Engineer: The target is a Uma2 family endonuclease from Rhodospirillales: MAEPATPDGTPMDRAAFHAWCRSHGGRYERLAGRLVAMAPERRAHVRAKQALWLALRTALAAQGSPCEALVDGLTVEAGADTDFVPDVLIDCGPAAPGDIAAARPVVVAEVLSPGSRGVDTGYKLAGYAGVDSIAHYLIVDPDRPRLIHHARAEGGTWRTALVTGGRLWLDPPGVSLDVDALYA

The starting minibinder is: MSLKEKFLKELIDLFNEFTEKGLMGDLDEEELRAIVEKNKEKMKEYEKKVEENGLKLKFNFDSFFEFR

Here is the predicted structure of the unmutated complex.
């Protein structure tokens, strides 16, 4: 993972991070105060996140849900020092067009890329688990029908499953994801 | 390294291994379950000690893989 830092490597607070993103091209995350540029994506990665977004959006609409599925760009604030940009998220909070961060993220999903395979997903799990609204973290293989589902159960306990097909229930927000269809 | 930091490092390492071998590897379900079982009791012990010191992050290490 490429880690371009500020010119002197000084950790950024969130306001400085937002200013950096407004004034610089590219896409960035902030990890423990450090700026990290997001790598270019293969076509398979782009296709997978678009398929996932469409599936979730369709499921939310079918339920009449007030929640919104979003792809790229919107940050998830994970504690004071970290801002992630998941590939896909479901936000169930009040939203305004000017928002740059999710108001109440419930589902976050990352499509796995070769350049960051497995290296940072445990770190992201720890960060996402600290965001009380998040109930599901999906890690999706773009190349074959497999995903990892980390779920917050009642009582705040997390569980982990490897899913290779069938339907996956995501509650909240109360939608079903057809895993096989993502790869059709 | 503090107890919280050690727990987080071990958790990160476990789930990175699970992701790498589960998604990118060719390990079968039995082999993947063995990775979780090897680490399960150690992680439960750390989690209990960290919880007693105020960390609110909890995991259910008794979960098993589902293949469908």
């Amino acid at each position: 993972m490429a880690e371009p830092a500020t010119p002197d490597g000084t950790p950024m607070d969130r306001a400085a991070f937002h200013a950096w993103c407004r004034s610089h091209g590219g896409r960035y995350e902030r990890l423990a105060g450090r700026l990290v540029a997001m790598a270019p994506e293969r076509r398979a990665h782009v296709r997978a996140k678009q398929a996932l977004w469409l599936a979730l959006r369709t499921a939310l609409a079918a339920q009449g849900s007030p929640c919104e599925a979003l792809v790229d760009g919107l940050t998830v604030e994970a504690g004071a020092d970290t801002d992630f940009v998941p590939d896909v998220l479901i936000d169930c909070g009040p939203a305004a067009p000017g928002d740059i961060a999710a108001a109440r993220p419930v589902v976050v999903a990352e499509v796995l890329s070769p350049g960051s395979r497995g290296v940072d997903t445990g770190y992201k799990l720890a960060g996402y688990a600290g965001v009380d609204s998040i109930a599901h973290y999906l890690i999706v293989d773009p190349d074959r029908p497999r995903l990892i589902h980390h779920a917050r159960a009642e009582g705040g306990t997390w569980r982990t499953a490897l899913v290779t097909g069938g339907r996956l229930w995501l509650d909240p927000p109360g939608v079903s994801l057809d895993v096989d269809a993502l790869y059709a | 390294m503090s107890l919280k930091e050690k727990f987080l490092k071990e958790l990160i390492d476990l789930f990175n291994e699970f992701t790498e071998k589960g998604l990118m590897g060719d390990l079968d379900e039995e082999e993947l379950r063995a990775i979780v079982e090897k680490n399960k009791e150690k992680m439960k012990e750390y989690e209990k000690k960290v919880e007693e010191n105020g960390l609110k992050l909890k995991f259910n290490f008794d979960s098993f893989f589902e293949f469908r």

Analyst: All structures and outcomes here are computed predictions, with no experimental confirmation.

Engineer: Binder Phe18 touches target Ile148 and Thr160, Phe59 touches Leu125 and Trp158, and Arg68 hydrogen-bonds to Thr164 and Arg167. How does F18T+F59Y+R68S change predicted affinity?

Analyst: Predicted affinity falls. No reliable pose emerges, so contacts cannot explain why.

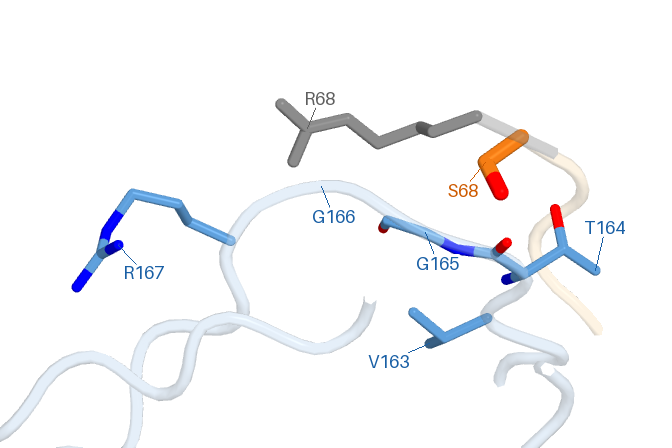
R68S, overlaid on the earlier pose near target Thr164 and Arg167, with the old side chain gray, the new orange and target residues blue. In every panel, a dashed line is a polar contact in that particular model; some don't hold up in repeat predictions, and the text doesn't count them.

Engineer: Binder Phe15 touches target Leu125, His150 and Thr160, Leu23 nestles among residues including Leu112 and Ile148, and Gly25's backbone bonds to Arg144. Would dropping F15L+L23I+G25W mean missing a better binder?

Analyst: No, predicted binding declines. The binder's placement is too uncertain to suggest a cause.

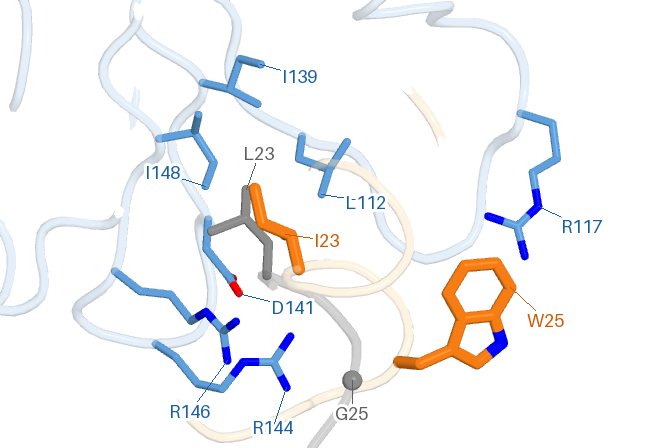
L23I+G25W near target Leu112, Arg144, Arg146 and Ile148.

Engineer: Binder Asn16 bonds to the target backbone at Val119, Thr121 and Gly122, and Lys58 at Trp158, while Asn60 and Glu66 only graze the target. What would you anticipate from N16I+K58S+N60W+E66L?

Analyst: A large decline in predicted binding, with no dependable pose. Isoleucine cannot make asparagine's side-chain hydrogen bonds, which may contribute.

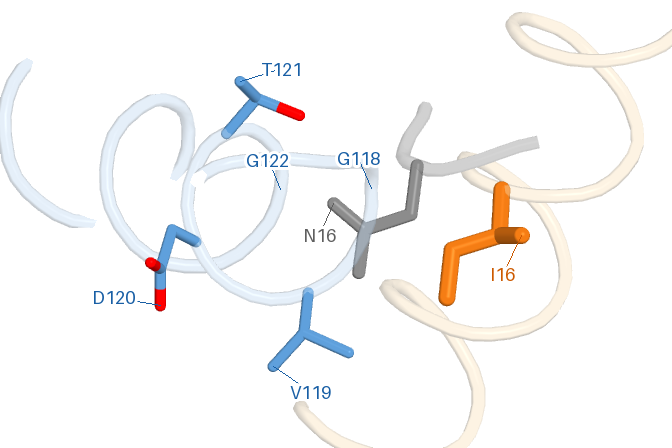
N16I near target Val119, Thr121 and Gly122.

Engineer: In the binder's loop, Lys56 has no stable contact and Phe65 rests on target Leu162. What is the net effect of K56E+F65T?

Analyst: A large predicted gain, making this the running best. Binder Glu56 has no stable contact either, and Thr65 just brushes target Thr160. However, binder Leu32 now meets target Arg146 and Leu162, and Gly25 bonds to Arg146. Removing the bulky ring may let the second helix settle closer, though neither mutation is tested alone.

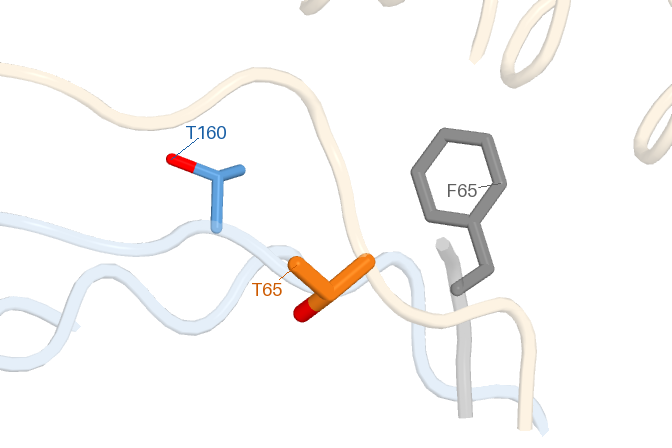
F65T near target Thr160, with the old binder overlaid on the new pose.

Engineer: Binder Gly22's backbone bonds to target Arg146, Met24 touches Leu112, and Asn60 touches Thr157 and pairs with Trp158's backbone. Is G22A+M24A+N60K stronger or weaker than the running best?

Analyst: Stronger in prediction, so it carries forward. Both backbone bonds persist, and binder Ala22 adds contact with target Leu162, although the Leu112 and Thr157 contacts you mention go. Alanine at the first helix's end may help by favoring helical structure and offering a nonpolar methyl group.

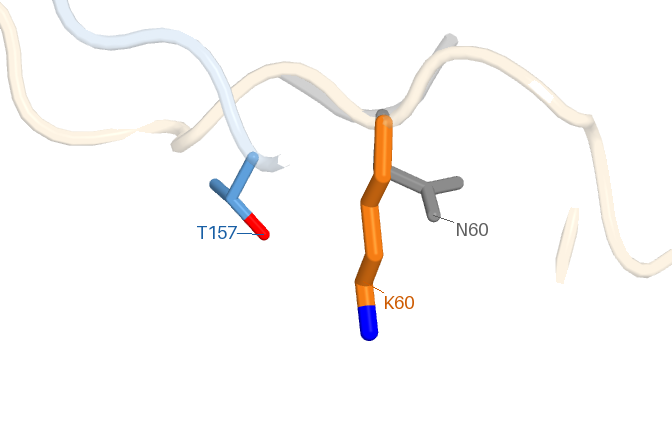
N60K beside target Thr157.

Engineer: Binder Leu27 grazes target Arg146, Phe61 lies against Leu125 and Trp158, and Glu66 pairs backbones with Thr160 and Leu162. Does L27F+F61Y+E66R bind more or less avidly?

Analyst: Far less avidly, as modelled. Binder Phe27 gains packing, but Tyr61 loses target Leu125, Arg66 loses Thr160, and Asp26's salt bridge to Arg144 breaks. The added packing apparently cannot offset these losses.

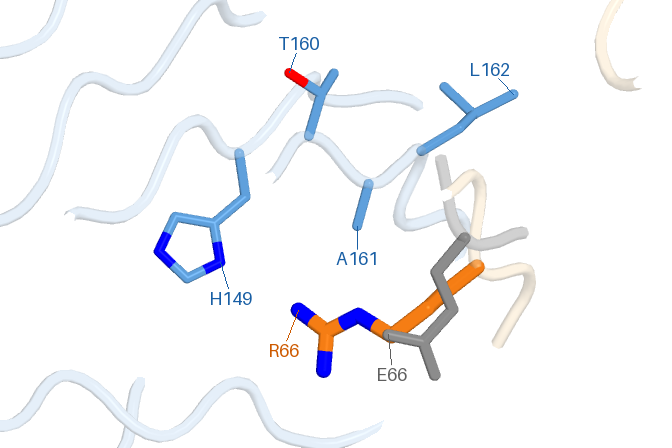
E66R near target Thr160, Ala161 and Leu162.

Engineer: Binder Phe18 touches target Ile148, Phe59 touches Ala129 and Gly130, and Phe64 skims Thr160. Describe the affinity change from F18V+F59I+F64N.

Analyst: Predicted affinity falls sharply. Binder Ile59 reaches target Leu125 and Trp158, and Asn64 remains marginal, but Val18 loses contact and the Arg144 salt bridge disappears. Valine may be too short to replace the ring, and it suits helices poorly.

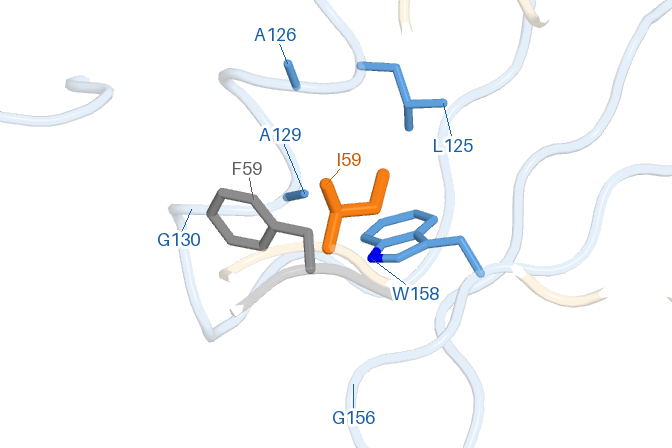
F59I near target Leu125, Ala129 and Trp158.

Engineer: Binder Gly25's backbone bonds to target Arg144 and Arg146, with Phe18 and Phe64 placed as before. Would skipping F18H+G25D+F64M cost me a better binder?

Analyst: No, predicted binding declines. Binder Asp25 forms a salt bridge with target Arg144, but Asp26 loses its own, and His18 and Met64 make only glancing contact. The new charge seems merely to trade one bridge for another while sacrificing backbone bonds.

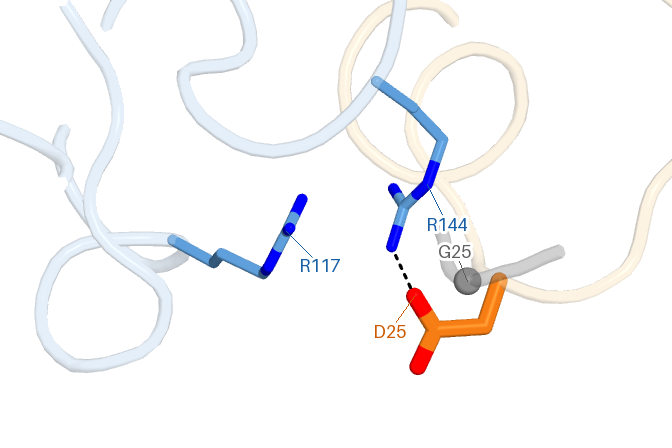
G25D near target Arg117 and Arg144.

Engineer: On the binder's helices, Ile12 covers target Gly122, Tyr123 and Ala126, and Val36 touches Leu162. What do you expect from I12R+V36Y?

Analyst: A predicted decline. Binder Arg12 loses target Ala126, while Tyr36 leaves Leu162 for Thr160 and a bond to Trp158's backbone. Binder Phe18 and Ala22 also lose packing, suggesting that the larger side chains disturb the helices' fit.

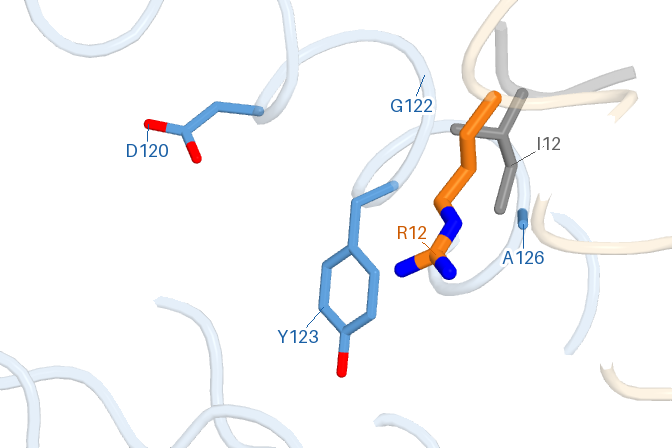
I12R near target Gly122, Tyr123 and Ala126.

Engineer: Binder Phe15 touches target Leu125 and His150; Leu23 touches Leu112, Arg146 and Ile148; Leu32 touches Arg146 and Leu162; and Thr65 touches Thr160. What is the net effect of F15W+L23Q+L32H+T65Q?

Analyst: A large predicted loss, without a trustworthy pose. Replacing two packed leucines with polar residues could contribute.

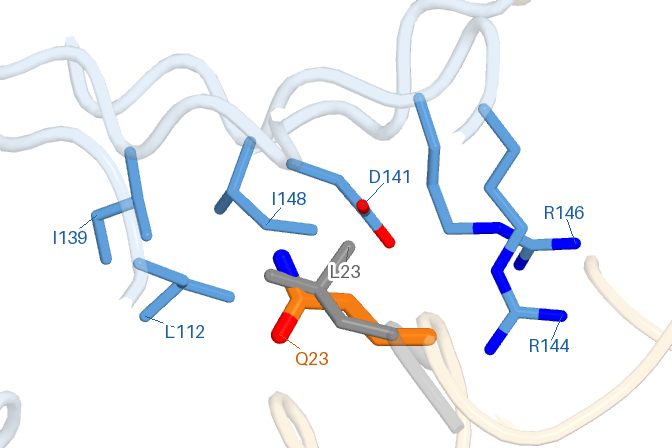
L23Q near target Leu112, Arg146 and Ile148.

Engineer: Binder Leu23 occupies that same patch, Ala24 grazes target Arg146, and Phe61 contacts Leu125 and Trp158. Is the L23W+A24I+F61T variant stronger or weaker?

Analyst: Much weaker in prediction. Binder Trp23 gains extensive packing and hydrogen bonds, and Ile24 stays peripheral. Thr61 bonds to target Trp158's backbone but gives up the ring's packing. That lost nonpolar burial may outweigh the added contacts.

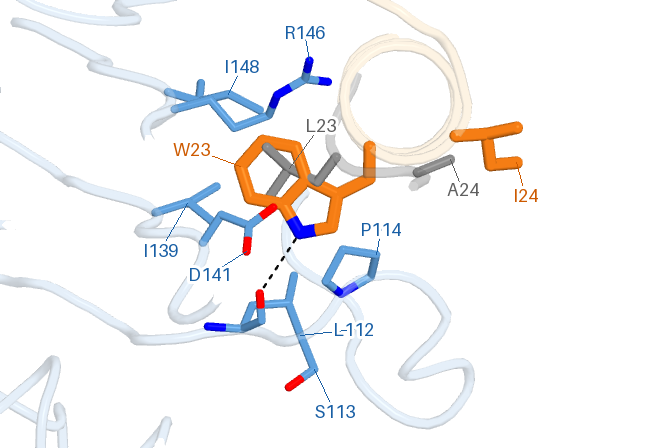
L23W+A24I near target Leu112, Pro114, Ile139 and Ile148.

Engineer: Binder Leu23 again starts against target Leu112, Arg146 and Ile148, with Gly25 bonded to Arg144 and Arg146. Does L23Q+G25Y bind more or less avidly?

Analyst: Far less avidly, by prediction. Binder Gln23 retains only target Leu112, Tyr25 retains only Arg146, and the Arg144 salt bridge goes. This turn probably benefits from leucine's nonpolar shape and glycine's backbone freedom.

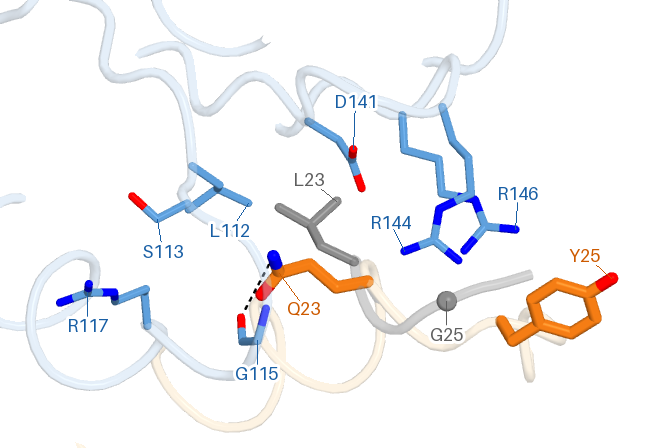
L23Q+G25Y near target Leu112, Arg144 and Arg146.

Engineer: Binder Phe18 touches target Ile148 and Ala24 skims Arg146, while Glu66 and Arg68 pair with the target backbone across Thr160, Leu162 and Thr164. How does F18Y+A24T+E66R+R68M change affinity?

Analyst: Predicted affinity drops steeply. Binder Tyr18 adds target Thr160, but Thr24, Arg66 and Met68 hardly make contact. Losing the terminal strand's pairing is a plausible cause, showing how side-chain changes can undo backbone bonds.

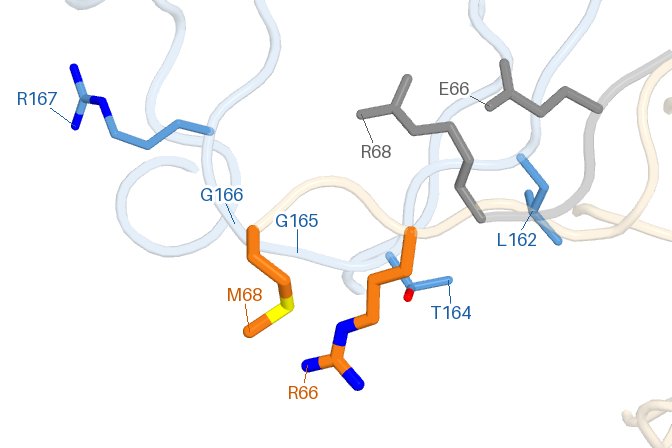
E66R+R68M near target Leu162, Thr164 and Arg167, with the old binder overlaid on the new pose.

Engineer: Binder Phe15 contacts target Leu125 and His150, Leu32 contacts Arg146 and Leu162, Phe59 contacts Ala129 and Gly130, and Phe64 brushes Thr160. Would dropping F15L+L32Y+F59L+F64N mean missing a better binder?

Analyst: Yes, predicted binding improves, and it becomes the running best. Binder Tyr32 keeps leucine's contacts, adds target Thr164 and hydrogen-bonds to Arg146. Binder Leu15 retains target Leu125, Leu59 moves to Ala126 and Trp158, and Asn64 stays marginal. Tyrosine's ring and hydroxyl plausibly suit that partly polar patch, but the gain belongs to the combination.

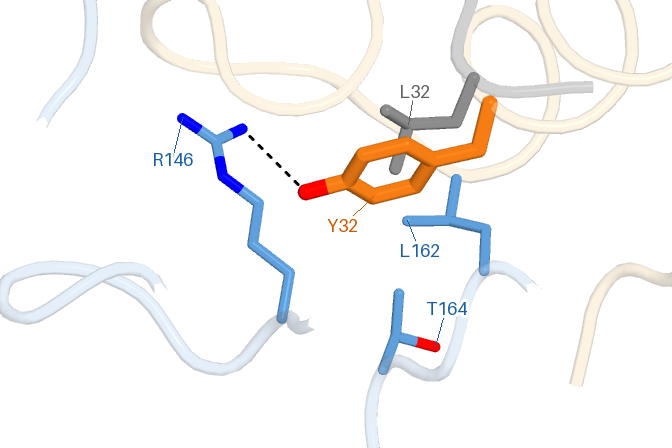
L32Y near target Arg146, Leu162 and Thr164.

Engineer: Binder Ile12 still covers target Gly122, Tyr123 and Ala126, and Glu66 pairs with Thr160 and Leu162. What would you anticipate from I12S+E66Y?

Analyst: A large predicted decline. Binder Ser12 hydrogen-bonds to target Asp120 and Tyr123 but loses Ala126, and Tyr66 pairs only with Leu162. The new bonds, which compete with water, may not repay the lost packing and pairing.

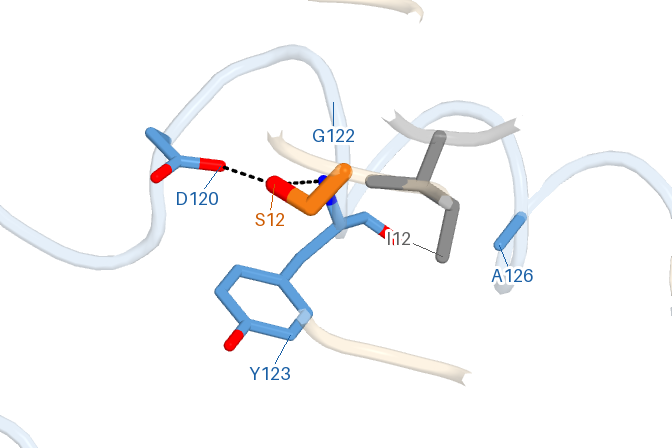
I12S near target Asp120, Tyr123 and Ala126.

Engineer: Binder Lys60 and Asp62 pair with target Trp158's backbone, Asp62 also touches Arg159, and Phe67 rests on Leu162. What is the net effect of K60N+D62E+F67I?

Analyst: A large predicted loss. Binder Glu62 gains a salt bridge to target Arg159 and, like Asn60, bonds to Thr160. But the pose shifts, binder Ile67 leaves target Leu162, and Tyr32 loses its Arg146 bond. The rearrangement seemingly costs more than the bridge provides.

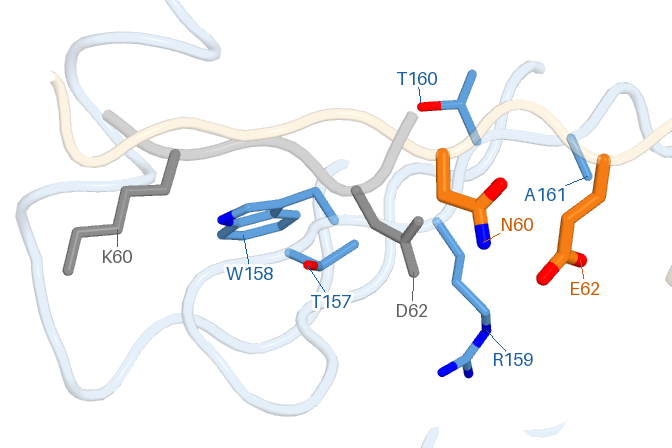
K60N+D62E near target Trp158, Arg159 and Thr160, with the old binder overlaid on the new pose.

Engineer: Binder Asp26 forms the salt bridge with target Arg144, Val36 touches Leu162, and Lys60 pairs with Trp158. Does D26E+V36Y+K60I bind more or less avidly?

Analyst: Far less avidly, as modelled. Binder Ile60 keeps its pairing and adds target Thr157, but Glu26 and Tyr36 hold no lasting contact, and Gly25 loses both arginine bonds. The bridge may depend on side-chain length as well as charge.

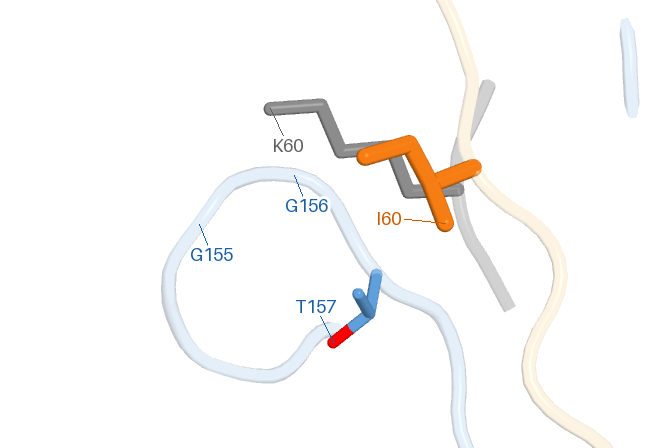
K60I near target Gly156 and Thr157.

Engineer: Which design is best overall?

Analyst: The one combining K56E+F65T, G22A+M24A+N60K and F15L+L32Y+F59L+F64N, with a confidently modelled interface and far better predicted binding than the start: MSLKEKFLKELIDLLNEFTEKALAGDLDEEEYRAIVEKNKEKMKEYEKKVEENGLELKLKFDSNTEFR

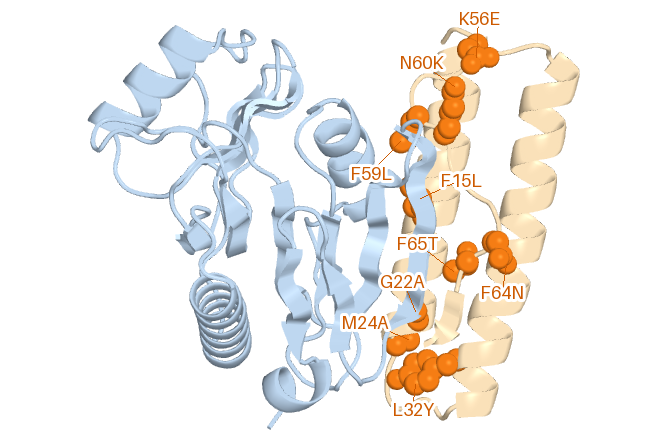
The final complex, with the target pale blue, the binder pale orange and side chains differing from the start as orange spheres.

Engineer: What does this target want from a binder?

Analyst: The predictions favor nonpolar binder residues along the target helix and neighboring Trp158: Ile12, Leu15, Leu59 and Phe61. They also favor binder Phe18 and Leu23 against target Ile148, and binder Ala22, Tyr32, Val36 and Phe67 around target Leu162.

Target Arg144 and Arg146 suit a compact binder turn with Gly25 and the short, acidic Asp26, supported by Tyr32's hydrogen bond. Binder Lys60, Asp62, Glu66 and Arg68 supply backbone pairing from target Trp158 to Thr164.

Because mutations come in groups, individual preferences remain inferences. Still, the predictions discourage polar replacements at binder positions 12, 23 and 61, replacing Phe18, Gly25 or Glu66, and tyrosine at 36. They favor adding contacts while preserving the arginine-binding turn and the strand pairing.